Editing a minibinder against a PadR family transcriptional regulator

The target is a PadR family transcriptional regulator from an Acidobacteriota bacterium.

Target sequence: MARSLLTDFELMILLATLRVGEGAYGVAIAREIERTGGRRVVLGAVYTALDRLERNGLVTSTVGEPTAERGGRAKRIFEVTPVGVRAVRSTQNALVSLWTGLPELKGAPS

Starting binder sequence: QEKGFAEMTLEELYDFFKEQFKKAKPDGGPESDMYELFEKFLDRVDSLTDNTSETIEKAFNEVMKEEFGIQ

In silico complex, binder last:
């Protein structure tokens, strides 16, 4: 399978999932992207991206523990796989390499 | 109306929810009650295994019916 860089949205999803940590569910991931990135996200796009990332082995999902509330409904919980972590690092490294040393971007975060 | 629930941002969903809450409770109530109900809706969305506009809309209608008995 050919290696490709993550899209900007895929990168944001994976990073947000890592930042949320244990028990990362879809709305929490969406909120984390909005909290840290200052950008609105379409809720369905988050789930579509998570489903695609799961098909590609970059995340896994499980049904979390049932809650006591109304029949014990369980949330779908996402985790970033080791493959997903490596993809994040590869994309970050490529972007940092392209970003670094551009005079037009003086003061850009690193 | 044309934009499905899955095509909305969280802000757009909240704005749509506020409009429906005001219709159901025209005298208003504390904003904390409205926010609490919106959180209940989002919790239900996160319990779905299939997140389409149709399933999210069903979750919204269920929460509104439970709270207000809306037709």
């Amino acid at each position: 399978m050919a290696r490709s860089l993550l899209t900007d949205f895929e990168l944001m999803i994976l990073l947000a999932t890592l930042r949320v940590g244990e028990g990362a569910y879809g709305v929490a991931i969406a909120r984390e992207i909005e909290r840290t990135g200052g950008r609105r996200v379409v809720l369905g796009a988050v789930y579509t991206a998570l489903d695609r990332l799961e098909r590609n082995g970059l995340v896994t999902s499980t049904v979390g523990e049932p809650t006591a509330e109304r029949g014990g409904r369980a949330k779908r919980i996402f985790e970033v796989t080791p493959v997903g972590v490596r993809a994040v690092r590869s994309t970050q490294n490529a972007l940092v390499s392209l970003w670094t040393g551009l005079p037009e971007l003086k003061g850009a975060p690193s | 109306q044309e934009k499905g629930f899955a095509e909305m941002t969280l802000e757009e969903l909240y704005d749509f929810f506020k409009e429906q809450f005001k219709k159901a409770k025209p005298d208003g109530g504390p904003e904390s009650d409205m926010y609490e109900l919106f959180e209940k809706f989002l919790d239900r969305v996160d319990s779905l295994t299939d997140n389409t506009s149709e399933t999210i809309e069903k979750a919204f209608n269920e929460v509104m019916k439970e709270e207000f008995g809306i037709q």

All structures and binding effects here are computed rather than measured, and would need testing in the laboratory.

The first mutant combines L42→E and D43→N in the binder's second helix, where L42 rests against target V27 and D43 forms a salt bridge with target K75. Placed in the baseline, which is the best design so far and here the starting one, the pair shifts predicted binding very unfavorably. No reliable bound arrangement emerges. A charge beside a valine and a lost ion pair could each be costly.

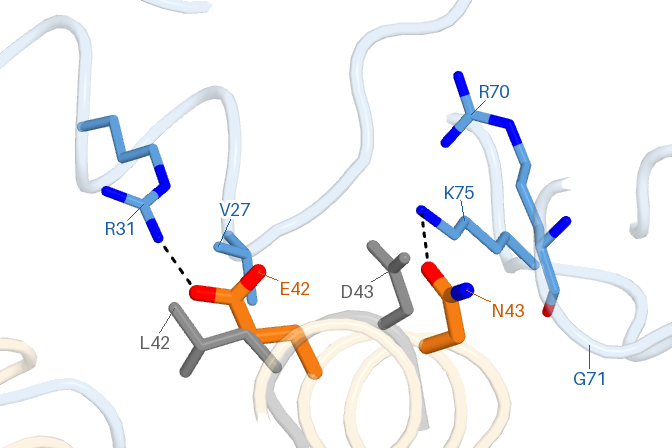
L42→E and D43→N near target V27 and K75, with old side chains gray, new ones orange and target residues blue. The close-ups each come from a single predicted structure, whose polar contacts are dashed; some don't hold up in repeat predictions, and the text doesn't count them.

Next come E7→K and R44→E. Binder E7, in a loop, grazes target V42, while binder R44 lies against the like-charged target R73. For predicted binding, the pair is strongly detrimental. The model cannot place this binder with confidence, and either charge reversal, or their combination, could be responsible.

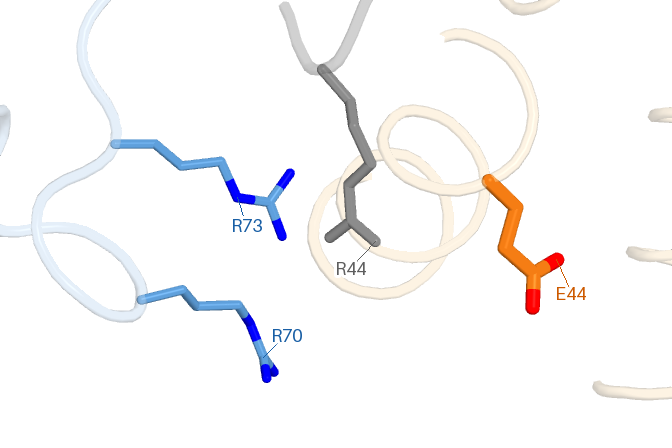
R44→E near target R70 and R73, overlaid on the baseline's pose.

A6→M changes a loop residue whose backbone hydrogen-bonds to that of target G44. The variant is predicted to bind the target worse. Methionine lies against G44, but the hydrogen bond is gone, and binder E11 stops packing against target R40. The larger side chain may disturb the close approach that backbone pairing requires.

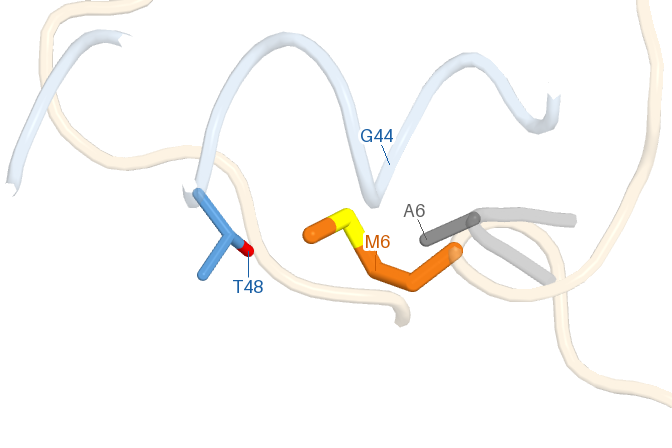
A6→M beside target G44 and T48.

E54→A alters a residue in the third helix that has no lasting contact with the target. Its computed effect on binding is about neutral. Alanine makes no steady contact either. Binder E11 again loses its packing against target R40, so that loss alone probably does not explain the previous result.

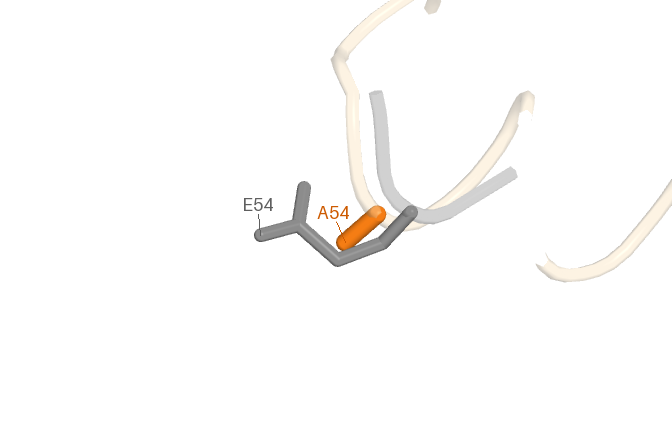
E54→A, with no target residue near enough to draw.

T9→I replaces a loop threonine nestled against target R40, V41 and V42. Modelled with the target, this variant appears to be a far weaker binder. It has no dependable pose to inspect. Isoleucine keeps threonine's branching but is larger and lacks the hydroxyl, so size or polarity may matter here.

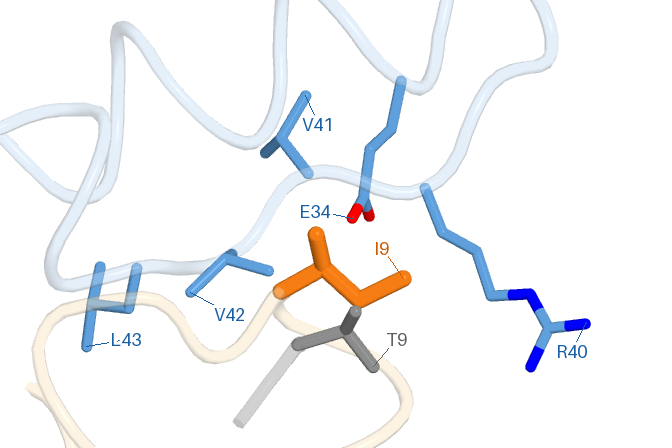
T9→I near target R40, V41 and V42, overlaid on the baseline's pose.

L13→F and L48→F introduce two aromatic rings. Binder L13, in the first helix, sits against target L43, and binder L48, in a loop, just reaches target R76. The mutant is predicted to fall far short of the baseline. Its placement is uncertain. Either ring could crowd the interface or the binder's own core.

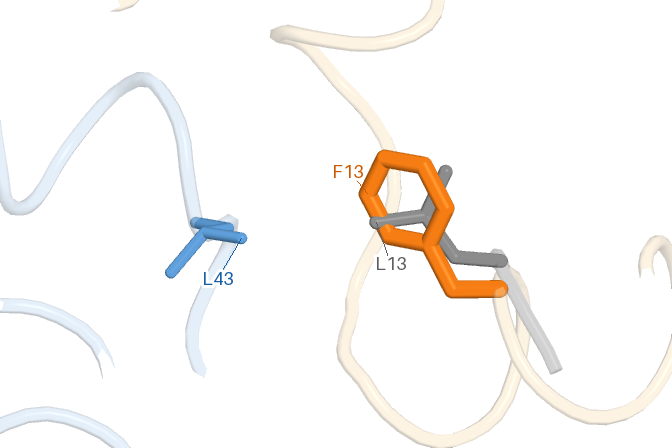
L13→F beside target L43.

T9→S returns to the threonine resting on target R40, V41 and V42. In the baseline, this edit shifts predicted binding unfavorably. Serine only brushes those residues, along with target E34 and L43. Keeping the hydroxyl without the methyl group seems to leave too little packing. Since isoleucine also fares poorly, the site probably needs both threonine's shape and its polarity.

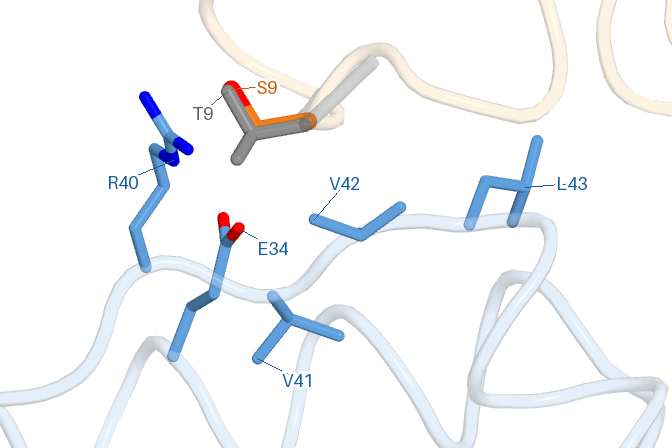
T9→S among target E34, R40, V41, V42 and L43.

R44→E now appears alone, replacing the arginine that lies against target R73. For predicted binding, it is roughly neutral. Glutamate keeps the packing and turns a like-charge encounter into a salt bridge, yet gains nothing clear, perhaps because water competes for both charges. This suggests that the earlier large loss came from E7→K or from the two edits together.

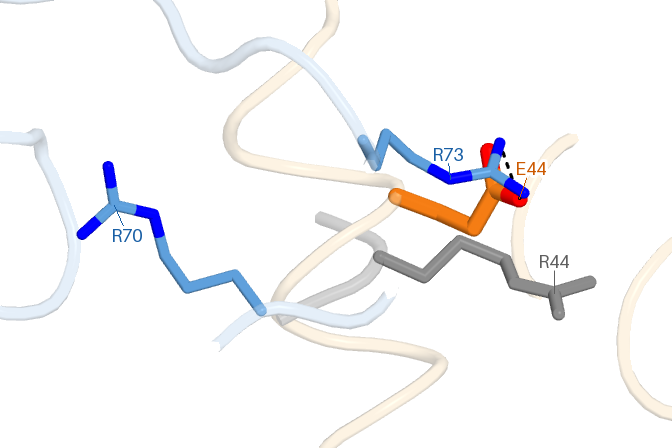
R44→E beside target R70 and R73.

L10→D and E11→Q alter neighbors in the first helix. Binder L10 packs against target R31 and L43, and E11 forms a salt bridge with target R40. The variant is expected to bind much worse. No trustworthy complex is found. Aspartate is a poor partner for a leucine and glutamine cannot form an ion pair, but their separate costs are unknown.

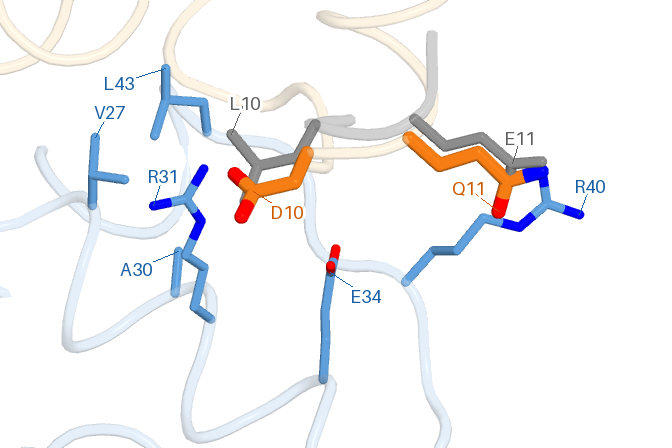
L10→D and E11→Q near target R31, R40 and L43, overlaid on the baseline's pose.

I56→M changes a third-helix residue with no steady target contact. The predicted effect on binding is positive. Methionine just reaches target L43, and its flexible chain may round out the nonpolar surface around that leucine. So faint a contact is an incomplete explanation, and packing within the binder could also contribute. I56→M joins the baseline.

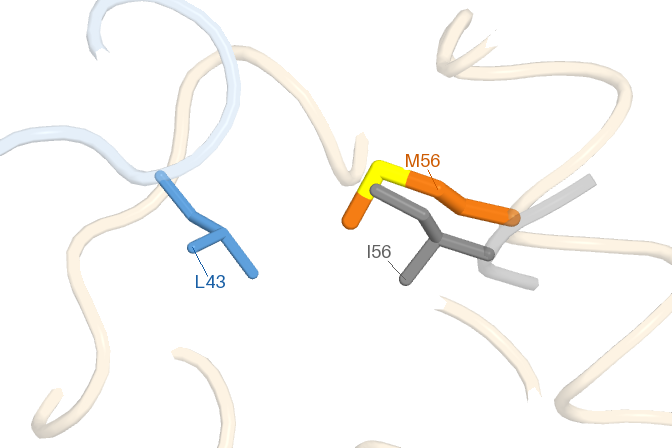
I56→M near target L43.

R44→Y puts an aromatic ring in place of the arginine beside target R73. In the modelled complex, the variant appears to be a stronger binder. Tyrosine keeps the packing against R73 without the like charge. Glutamate also removed that repulsion, to no clear benefit, so the gain may come from the ring, whose face suits arginine's flat, positive end. R44→Y is carried forward.

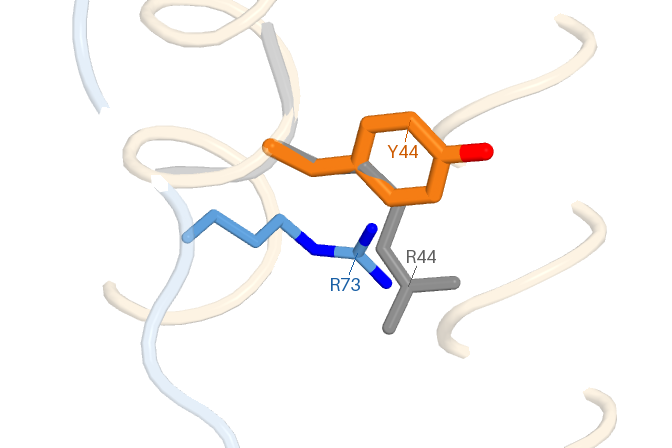
R44→Y against target R73.

The next mutant pairs N51→M with E66→Q. Binder N51, in a loop, leans on target Y47, and E66, in the third helix, lightly touches target R73. The design is predicted to underperform the baseline by a wide margin. Both new residues keep those contacts, but binder V45 loses its packing against target Y47. Methionine may disturb the fit around that ring, or the lost negative charge near R73 may matter.

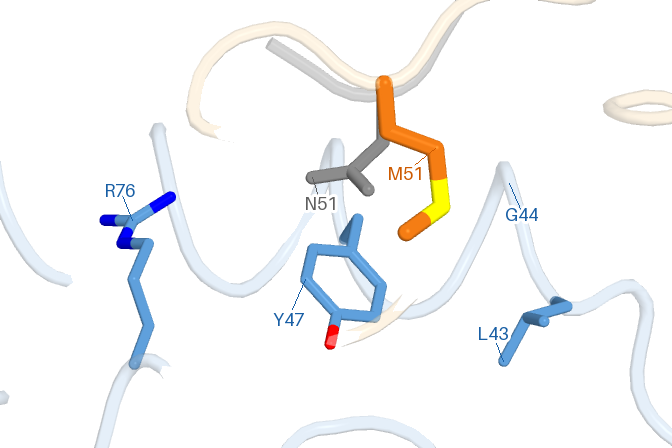
N51→M near target L43, G44, Y47 and R76.

E39→D shortens the second-helix residue that forms a salt bridge with target R31. Introduced into the baseline, it moves predicted binding in an unfavorable direction. Aspartate hardly reaches R31, and the bridge is lost. The charge is unchanged, so glutamate's extra length is probably what counts.

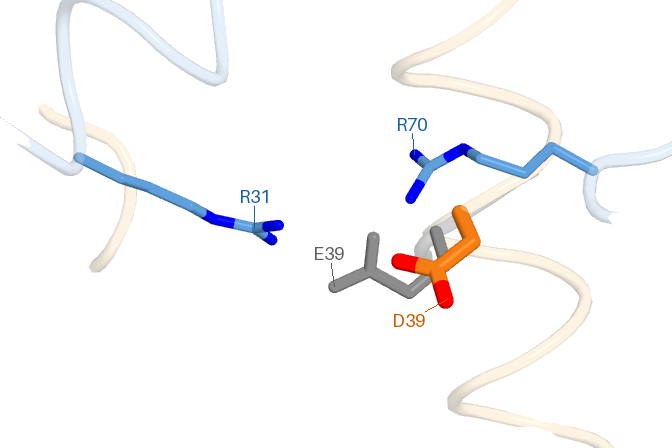
E39→D near target R31 and R70.

T49→P edits a loop residue in faint contact with target R76. For computed binding, the edit is about neutral. The proline's backbone makes a hydrogen bond to R76, but that contact brings no evident gain, and the baseline keeps threonine.

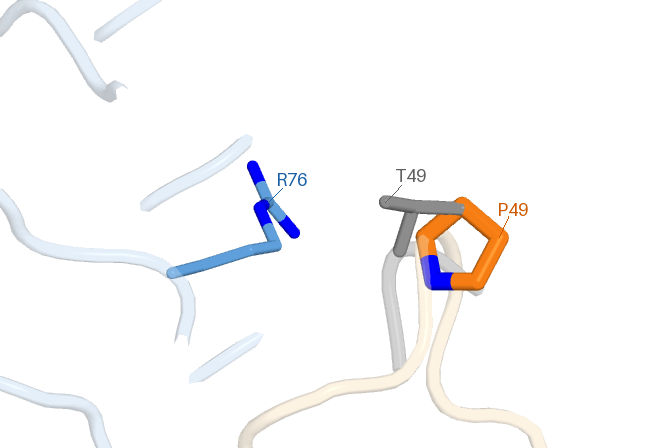
T49→P beside target R76.

N51→A trims the asparagine that leans on target Y47. This variant is predicted to bind less well. Alanine still packs against the ring, so the contacts do not settle the reason. A lone methyl group may simply cover less of it.

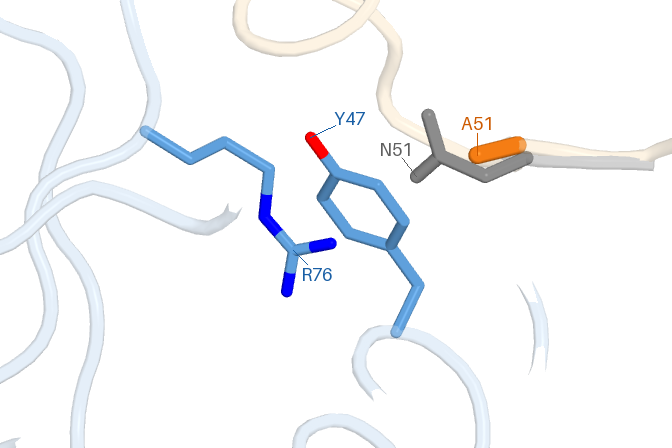
N51→A near target Y47 and R76.

F21→Y and N51→V come together. Binder F21, in the first helix, has no lasting target contact, while N51 rests on target Y47. Their modelled effect on binding is positive. Y21 also makes no steady contact, and V51 packs against Y47. A compact, branched side chain may suit that ring better than small alanine or long methionine, but Y21 could help through the binder's fold, so neither edit can claim the gain. Both enter the baseline.

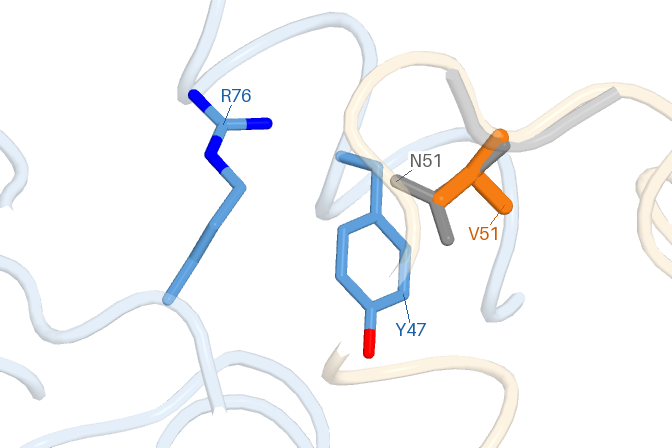
N51→V near target Y47 and R76.

E11→D accompanies D50→K. Binder E11 forms a salt bridge with target R40, whereas D50, in a loop, has no steady target contact. Modelled in the complex, the variant seems little different as a binder. D11 keeps the bridge and K50 finds no partner. Unlike binder position 39, this site apparently lets the shorter acid reach its arginine. Neither edit is kept.

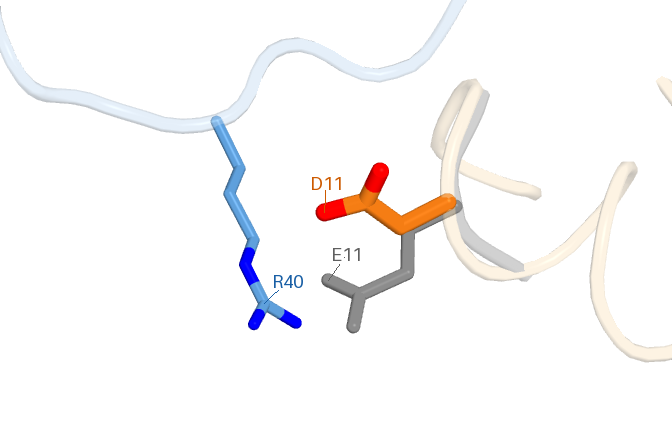
E11→D beside target R40.

L13→F returns, now with Y44→E. Binder L13 packs against target L43, and Y44 against target R73. The mutant is predicted to perform far below the baseline. F13 only skims L43. E44 packs against R73 and forms a salt bridge with it, while binder E66 loses its own bridge to that arginine. Giving up tyrosine plausibly costs something, and L13→F is suspect because both mutants carrying it fare badly, though it is never tested alone.

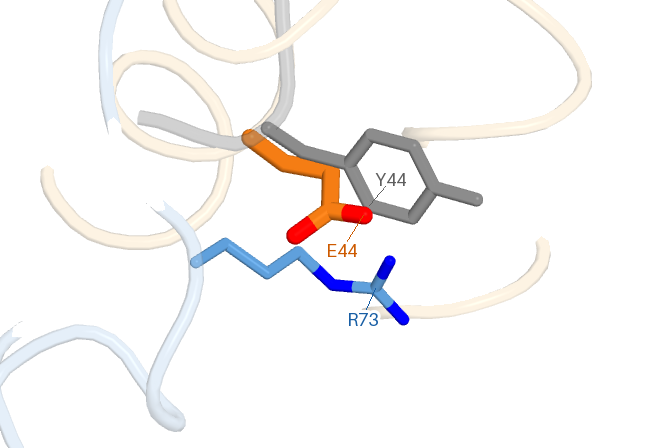
Y44→E beside target R73.

D50→K by itself reverses the charge of a loop residue with no lasting target contact. Placed in the baseline, it leaves predicted binding about where it was. Lysine makes no steady contact either, and is not kept. This also suggests that E11→D was tolerated in the earlier pair, with no cancelling of opposite effects.

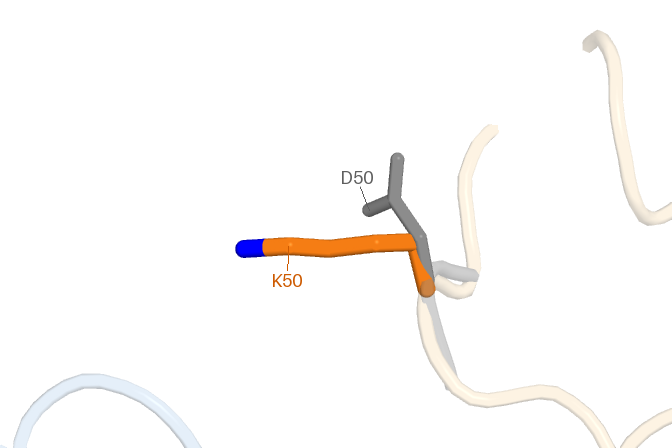
D50→K, with no target residue within drawing range.

The best design overall carries F21→Y, R44→Y, N51→V and I56→M. It is predicted to bind far better than the starting design, and its interface is modelled with confidence.

Final binder sequence: QEKGFAEMTLEELYDFFKEQYKKAKPDGGPESDMYELFEKFLDYVDSLTDVTSETMEKAFNEVMKEEFGIQ

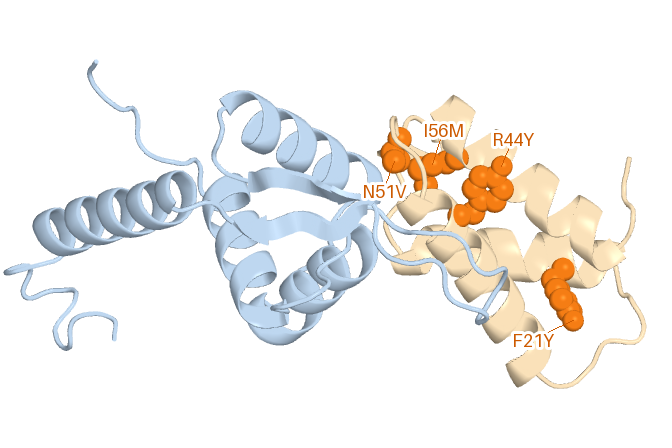
The final complex, with the target pale blue, the binder pale orange and the changed side chains as orange spheres.

Against target residues 40 to 44, the predictions favor a close-fitting loop. Binder A6 and M8 pair their backbones with target G44 and L43, and threonine suits position 9 better than serine or isoleucine. Binder L10 and L13, joined lightly by M56, give target L43 nonpolar company. Binder L42 covers target V27, and V45 and V51 rest on target Y47. Binder D46, never varied, hydrogen-bonds to target Y47 and to the backbone of G26, V27 and R76.

For the target's positive residues, the predictions favor acids that can reach: glutamate or aspartate at binder position 11 for R40, glutamate at 39 for R31, and the retained D43 for R70 and K75. Target R73 is best served by tyrosine at binder position 44, with E66 supplying a salt bridge. The predictions argue against methionine at binder position 6, aspartate at 39 and alanine at 51. Less certainly, since the evidence comes from paired edits, they also discourage lysine at 7, phenylalanine at 13, charges in place of the interface leucines, and amides in place of the bridging acids.